Interviewer: The target is a PIN domain-containing protein from Nostocales: MIRILLDADLILEALMNRREFTEDIRQLLDQVNPSIQMYLTHLGAQKISAYAKCLNGSNIAKMILYWLQEKIGVSQVNPHILQKARSLPLRDFESAVELCCAKYWQLDAIVTHKQEDFILSTNNLWVWSIADLRLRANLENQLQATRFNISHP

The starting minibinder is: DDVFDELEELLEKHSSASLFEKAMALALEERKEKAGDSDGSGSLSWEEFLDFVRKVIKVFRSLIKKQQ

Designer: All structures and changes in binding here are a computational model's predictions, not measurements.

Interviewer: What does G40T+L44M+W46Y do to the binder?

Designer: G40 makes no steady contact. Loop residue L44 rests on target W67, and W46, in helix 3, on target F21, R26 and W67. The variant is more likely to bind, by the model, and becomes the template. Those contacts and the backbone hydrogen bonds persist, while M44 reaches target Y66 and Y46 hydrogen-bonds to target R18's backbone. Either addition could help.

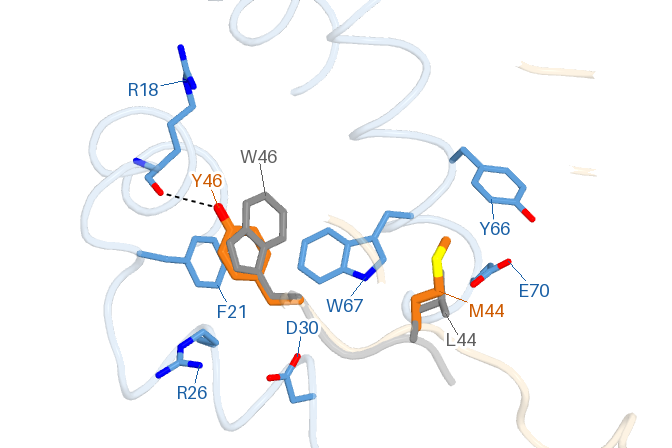
W46Y and L44M near target R18, Y66 and W67, with old side chains gray, new ones orange and target residues blue. These views use one predicted model apiece and draw its polar contacts as dashes; the discussion ignores those that don't recur across predictions.

Interviewer: And E8A+K34R+E47D?

Designer: Only E8, in helix 1, engages the target, at R18 and I60. The calculation sees little difference, so the template stays. A8 merely grazes I60, but D47 pairs with target R26, perhaps trading one salt bridge for another.

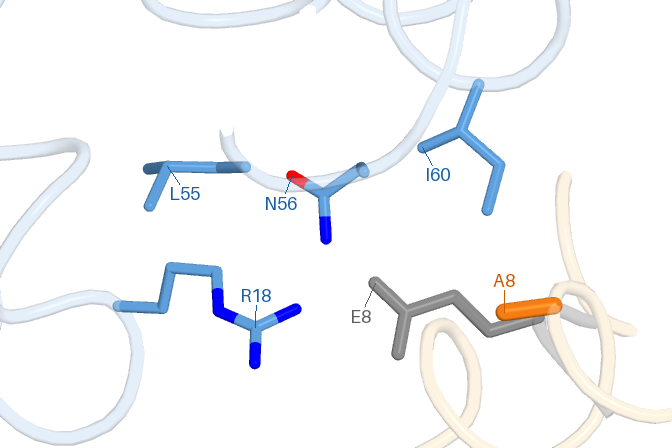
E8A beside target R18 and I60.

Interviewer: What about E8D+F20N?

Designer: Besides shortening E8, this replaces a helix 2 ring lying against target N59 and M63. The calculation strongly disfavors it. No reliable binding pose emerges, possibly because small, polar asparagine covers methionine poorly.

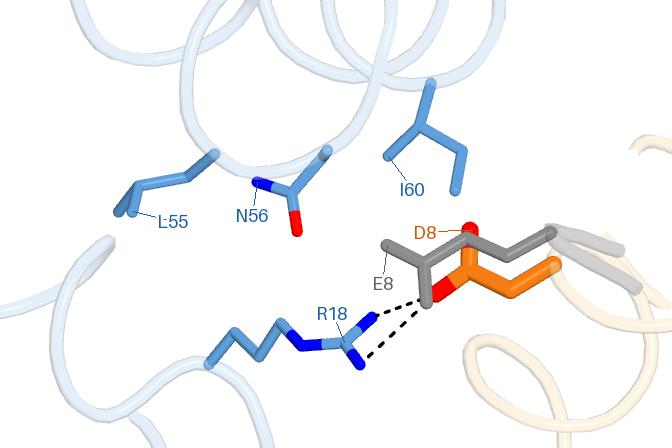
E8D beside target R18 and I60.

Interviewer: Suppose F20N comes in D5E+F20N+G42H?

Designer: D5 forms salt bridges with target R18 and R19, and G42 skims target E70. By the model, this variant is less likely to bind. E5 keeps only R19, and N20 hydrogen-bonds to N59 but leaves M63, as does binder F52. The new bond may not repay the lost hydrophobic cover.

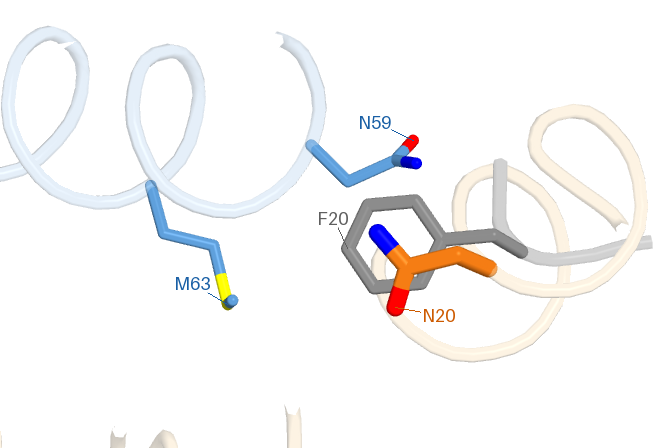
F20N with target N59 and M63.

Interviewer: How does F4I+L28I+M44I fare?

Designer: F4 touches target I60, L28 target Y66, and M44 both Y66 and W67. Binding becomes much less likely, by the model, which cannot place the binder confidently. Isoleucine branches near the backbone and may lack the reach needed at 28 or 44.

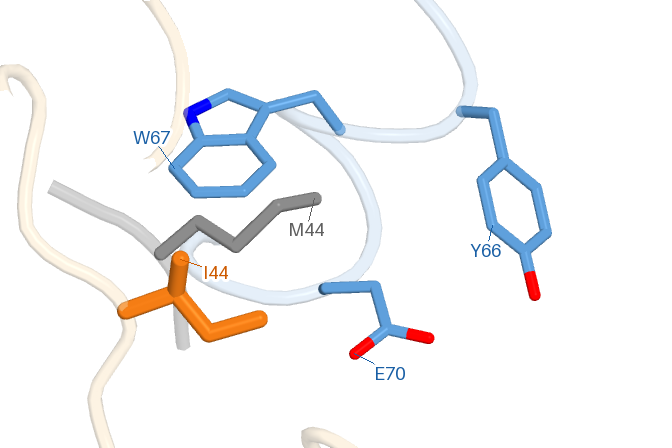
M44I near target Y66 and W67.

Interviewer: And F20T+S45I?

Designer: F20 covers target N59 and M63, while loop residue S45 sits against target D30. This pair is heavily disfavored by the calculation, with no dependable pose. Threonine may be too small to replace the ring, and isoleucine may suit a charged neighbor poorly.

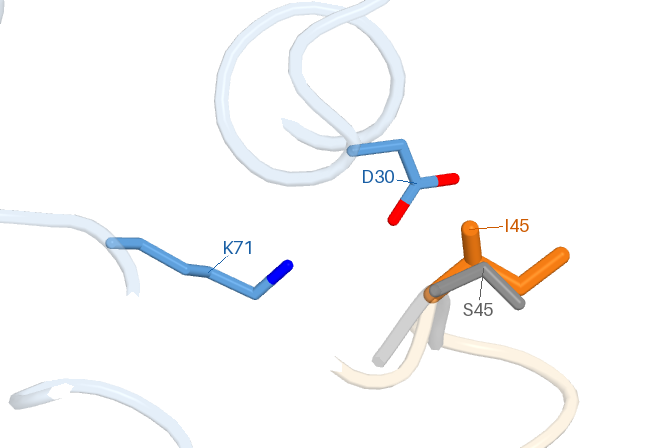
S45I near target D30 and K71.

Interviewer: What happens with L7N+E8D+L28W?

Designer: L7 and E8 meet target I60, E8 also pairs with R18, and L28 meets Y66. By the model, binding is about as likely as before, and the template stands. Yet all the new residues lose steady contact, and M44 stops packing on Y66 and W67. The contacts don't explain this tolerance.

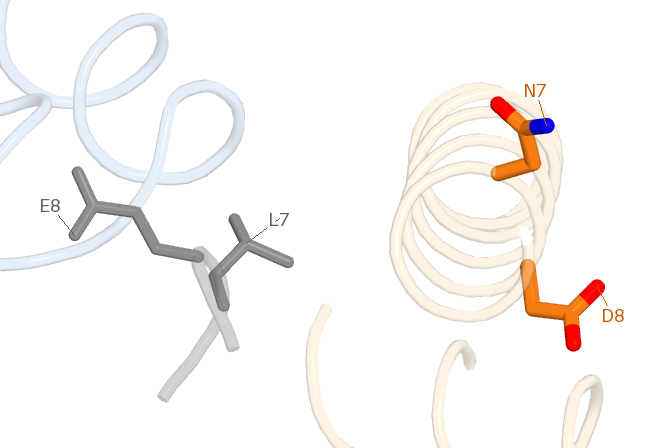
E8D and L7N, with the old binder overlaid on the new pose and no target residue close enough to draw.

Interviewer: Where does M44E+S45V+Y46L lead?

Designer: That stretch faces target Y66, W67, D30, F21 and R26. The variant is far less likely to bind, by the model, and finds no convincing pose. Putting a charge beside aromatic rings and removing the tyrosine are both plausible causes.

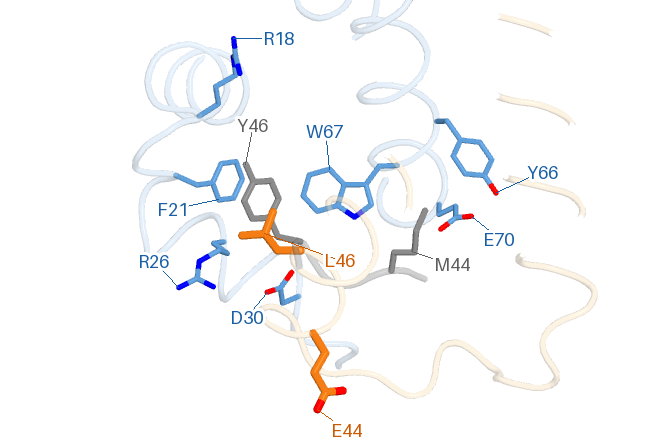
Y46L and M44E, overlaid on the earlier design's pose, near target F21, R26, Y66 and W67.

Interviewer: What of F4I+S45T+F52W?

Designer: These touch target I60, D30 and M63, respectively. The calculation favors the variant, making it the template. I4 adds target R18, T45 keeps D30, and W52 spans M63 and Y66, though E8 loses its salt bridge. The broader packing may explain the gain, and isoleucine at 4 is evidently acceptable here.

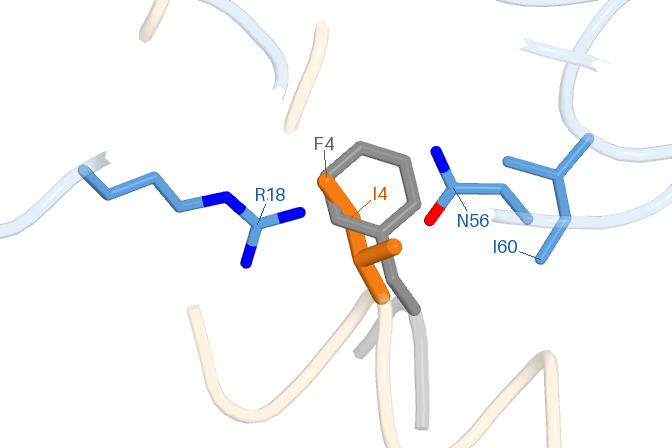
F4I with target R18 and I60.

Interviewer: Then E21D+Y46F+F49N?

Designer: E21 pairs with target K62, Y46 lies on R26 and W67, and F49 nestles among target M63, I64 and W67. The calculation comes out strongly against it, leaving no trustworthy pose. I suspect F49N most, since it puts a polar amide into a hydrophobic patch, but it isn't isolated.

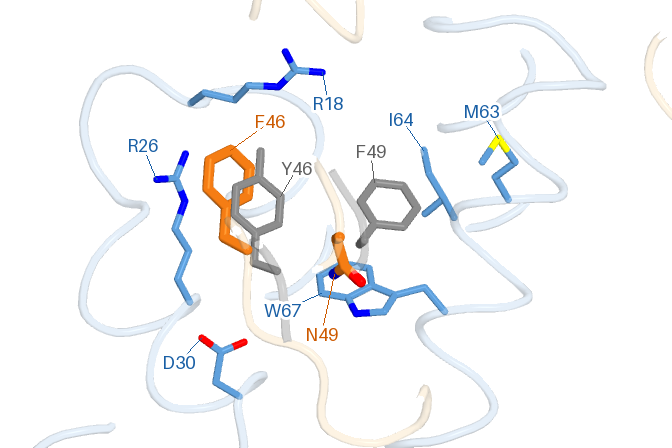
F49N and Y46F, overlaid on the earlier design's pose, near target R26, M63, I64 and W67.

Interviewer: How about L7N+F20M+E21D?

Designer: The originals contact target I60, N59 with M63, and K62. This one is much less likely to bind, by the model. D21 keeps the salt bridge, but N7 leaves I60 and M20 holds only N59. Since L7N was tolerated in another combination, losing the ring over M63 seems the likelier cause.

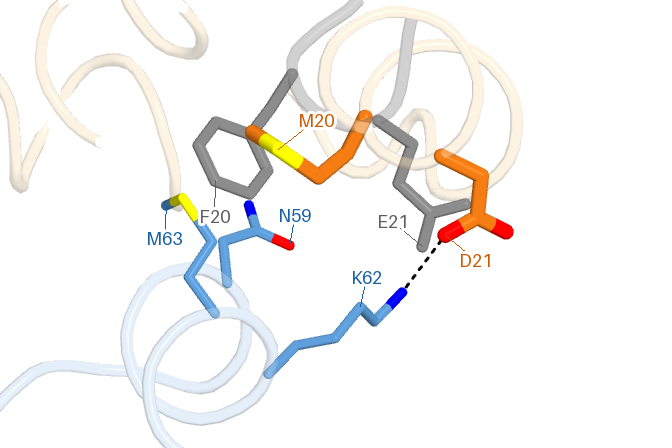
F20M and E21D with target N59, K62 and M63.

Interviewer: What does D1S+E8A+F60Y give?

Designer: D1 brushes target R18, E8 now only packs against target I60, and the binder's F60 has no steady partner. The variant is favored by the calculation and takes over as template. S1 and Y60 make no lasting contact and A8 hardly reaches I60, so the contacts leave the gain unexplained.

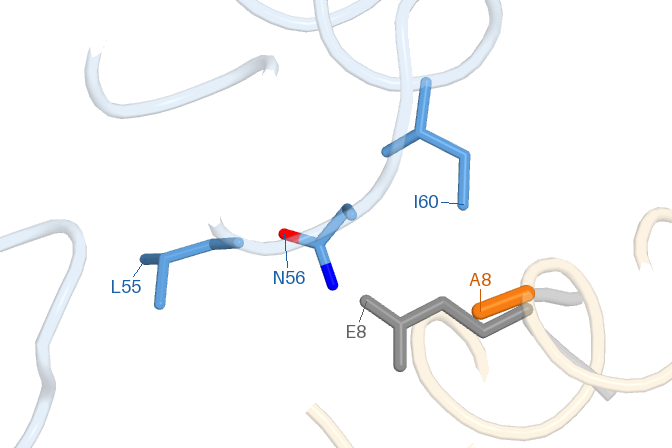
E8A near target N56 and I60.

Interviewer: And I4S+M44R?

Designer: I4 leans on target I60 and M44 on target Y66. By the model, binding is far less likely, and the pose is uncertain. Both substitutions remove hydrophobic side chains, and arginine might also be repelled by target K71.

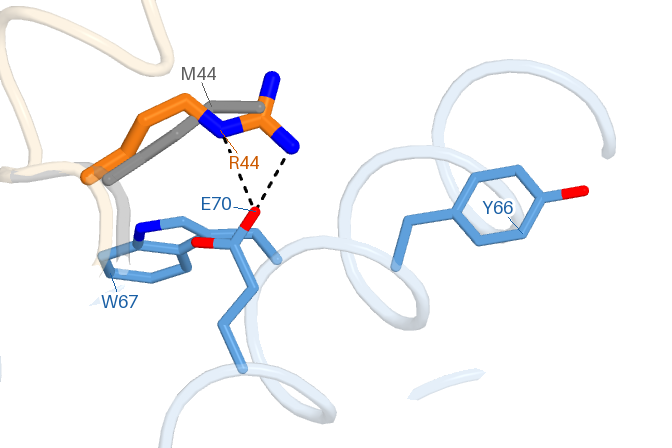
M44R near target Y66, W67 and E70.

Interviewer: What about V3P+K55R?

Designer: Neither V3, early in helix 1, nor K55, in helix 3, steadily touches the target. The variant is more likely to bind, by the model, and is the new template. The new residues also stay clear, but binder D2 and I4 now engage target R18. Proline may help by organizing the helix's start.

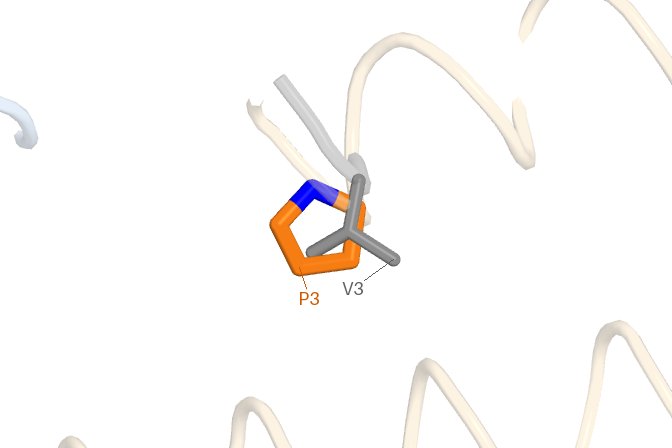
V3P, with no target residue close enough to draw.

Interviewer: How does M24Y+T45S+E47D compare?

Designer: M24, in helix 2, rests on target M63, T45 meets D30, and E47 has no steady partner. The calculation neither favors nor disfavors it, so the template remains. Y24 adds target K62, S45 keeps D30 and D47 pairs with R26. Extra contacts don't guarantee a gain.

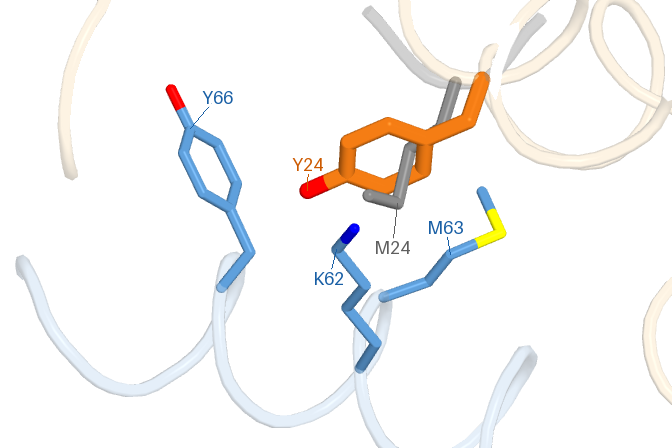
M24Y with target K62 and M63.

Interviewer: And L11M+M44D?

Designer: L11 touches target I60, while M44 lies on Y66 and hydrogen-bonds through its backbone to W67 and K71. The calculation disfavors this sharply. D44 retains those bonds but loses Y66, M11 shifts to target N59, and I4 leaves I60. Backbone bonds apparently cannot make up for the lost packing.

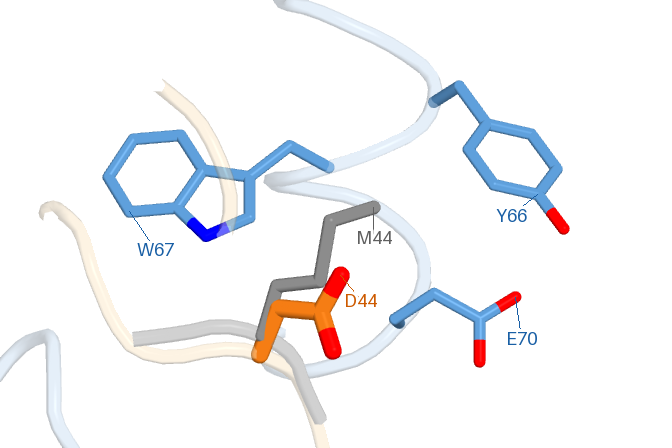
M44D near target Y66, W67 and E70.

Interviewer: What comes of F20Q+E21Y+S43V?

Designer: F20 covers target N59 and M63, and E21 pairs with K62. Loop residue S43 hydrogen-bonds to target Q31 and K71 and touches E70. The result is much less likely to bind, by the model. Q20 only bonds to N59, Y21 loses the salt bridge, and V43, lacking a hydroxyl, just rests on Q31. Any of these losses could contribute.

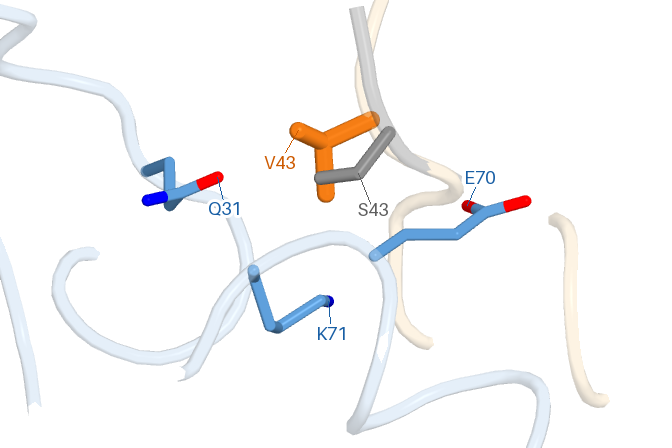
S43V with target Q31, E70 and K71.

Interviewer: Which design comes out best overall?

Designer: The template carrying D1S+V3P+F4I+E8A+G40T+L44M+S45T+W46Y+F52W+K55R+F60Y. It has a confident predicted interface and is far more likely to bind than the start, by the model: SDPIDELAELLEKHSSASLFEKAMALALEERKEKAGDSDTSGSMTYEEFLDWVRRVIKVYRSLIKKQQ

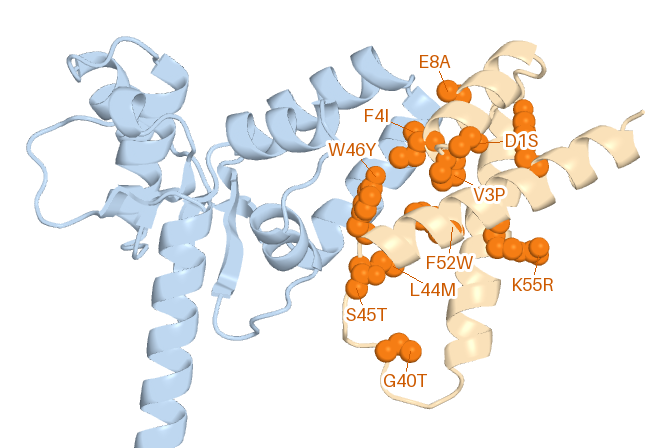
The final complex, with the target pale blue, the binder pale orange and side chains that differ from the start as orange spheres.

Interviewer: So what does this target want from a binder?

Designer: The predictions favor hydrophobic cover for its helical face. Binder F20, M24, F49, W52, V53 and V56 surround target M63, while I4, L7 and L11 meet I60. M44 and L28 lie on target Y66, and the rings of Y46 and F49 on W67.

Around that core, they favor acidic residues at binder positions 2, 5 and 21, facing target R18, R19 and K62, and small hydroxyl-bearing residues at 43 and 45. Position 8 needs no charge.

They argue against replacing F20, putting charge or isoleucine at 44, placing a polar residue at 49, or using a hydrophobic one at 45. These substitutions always came with others, so each lesson is an inference, firmest for positions 20 and 44, where the pattern recurs.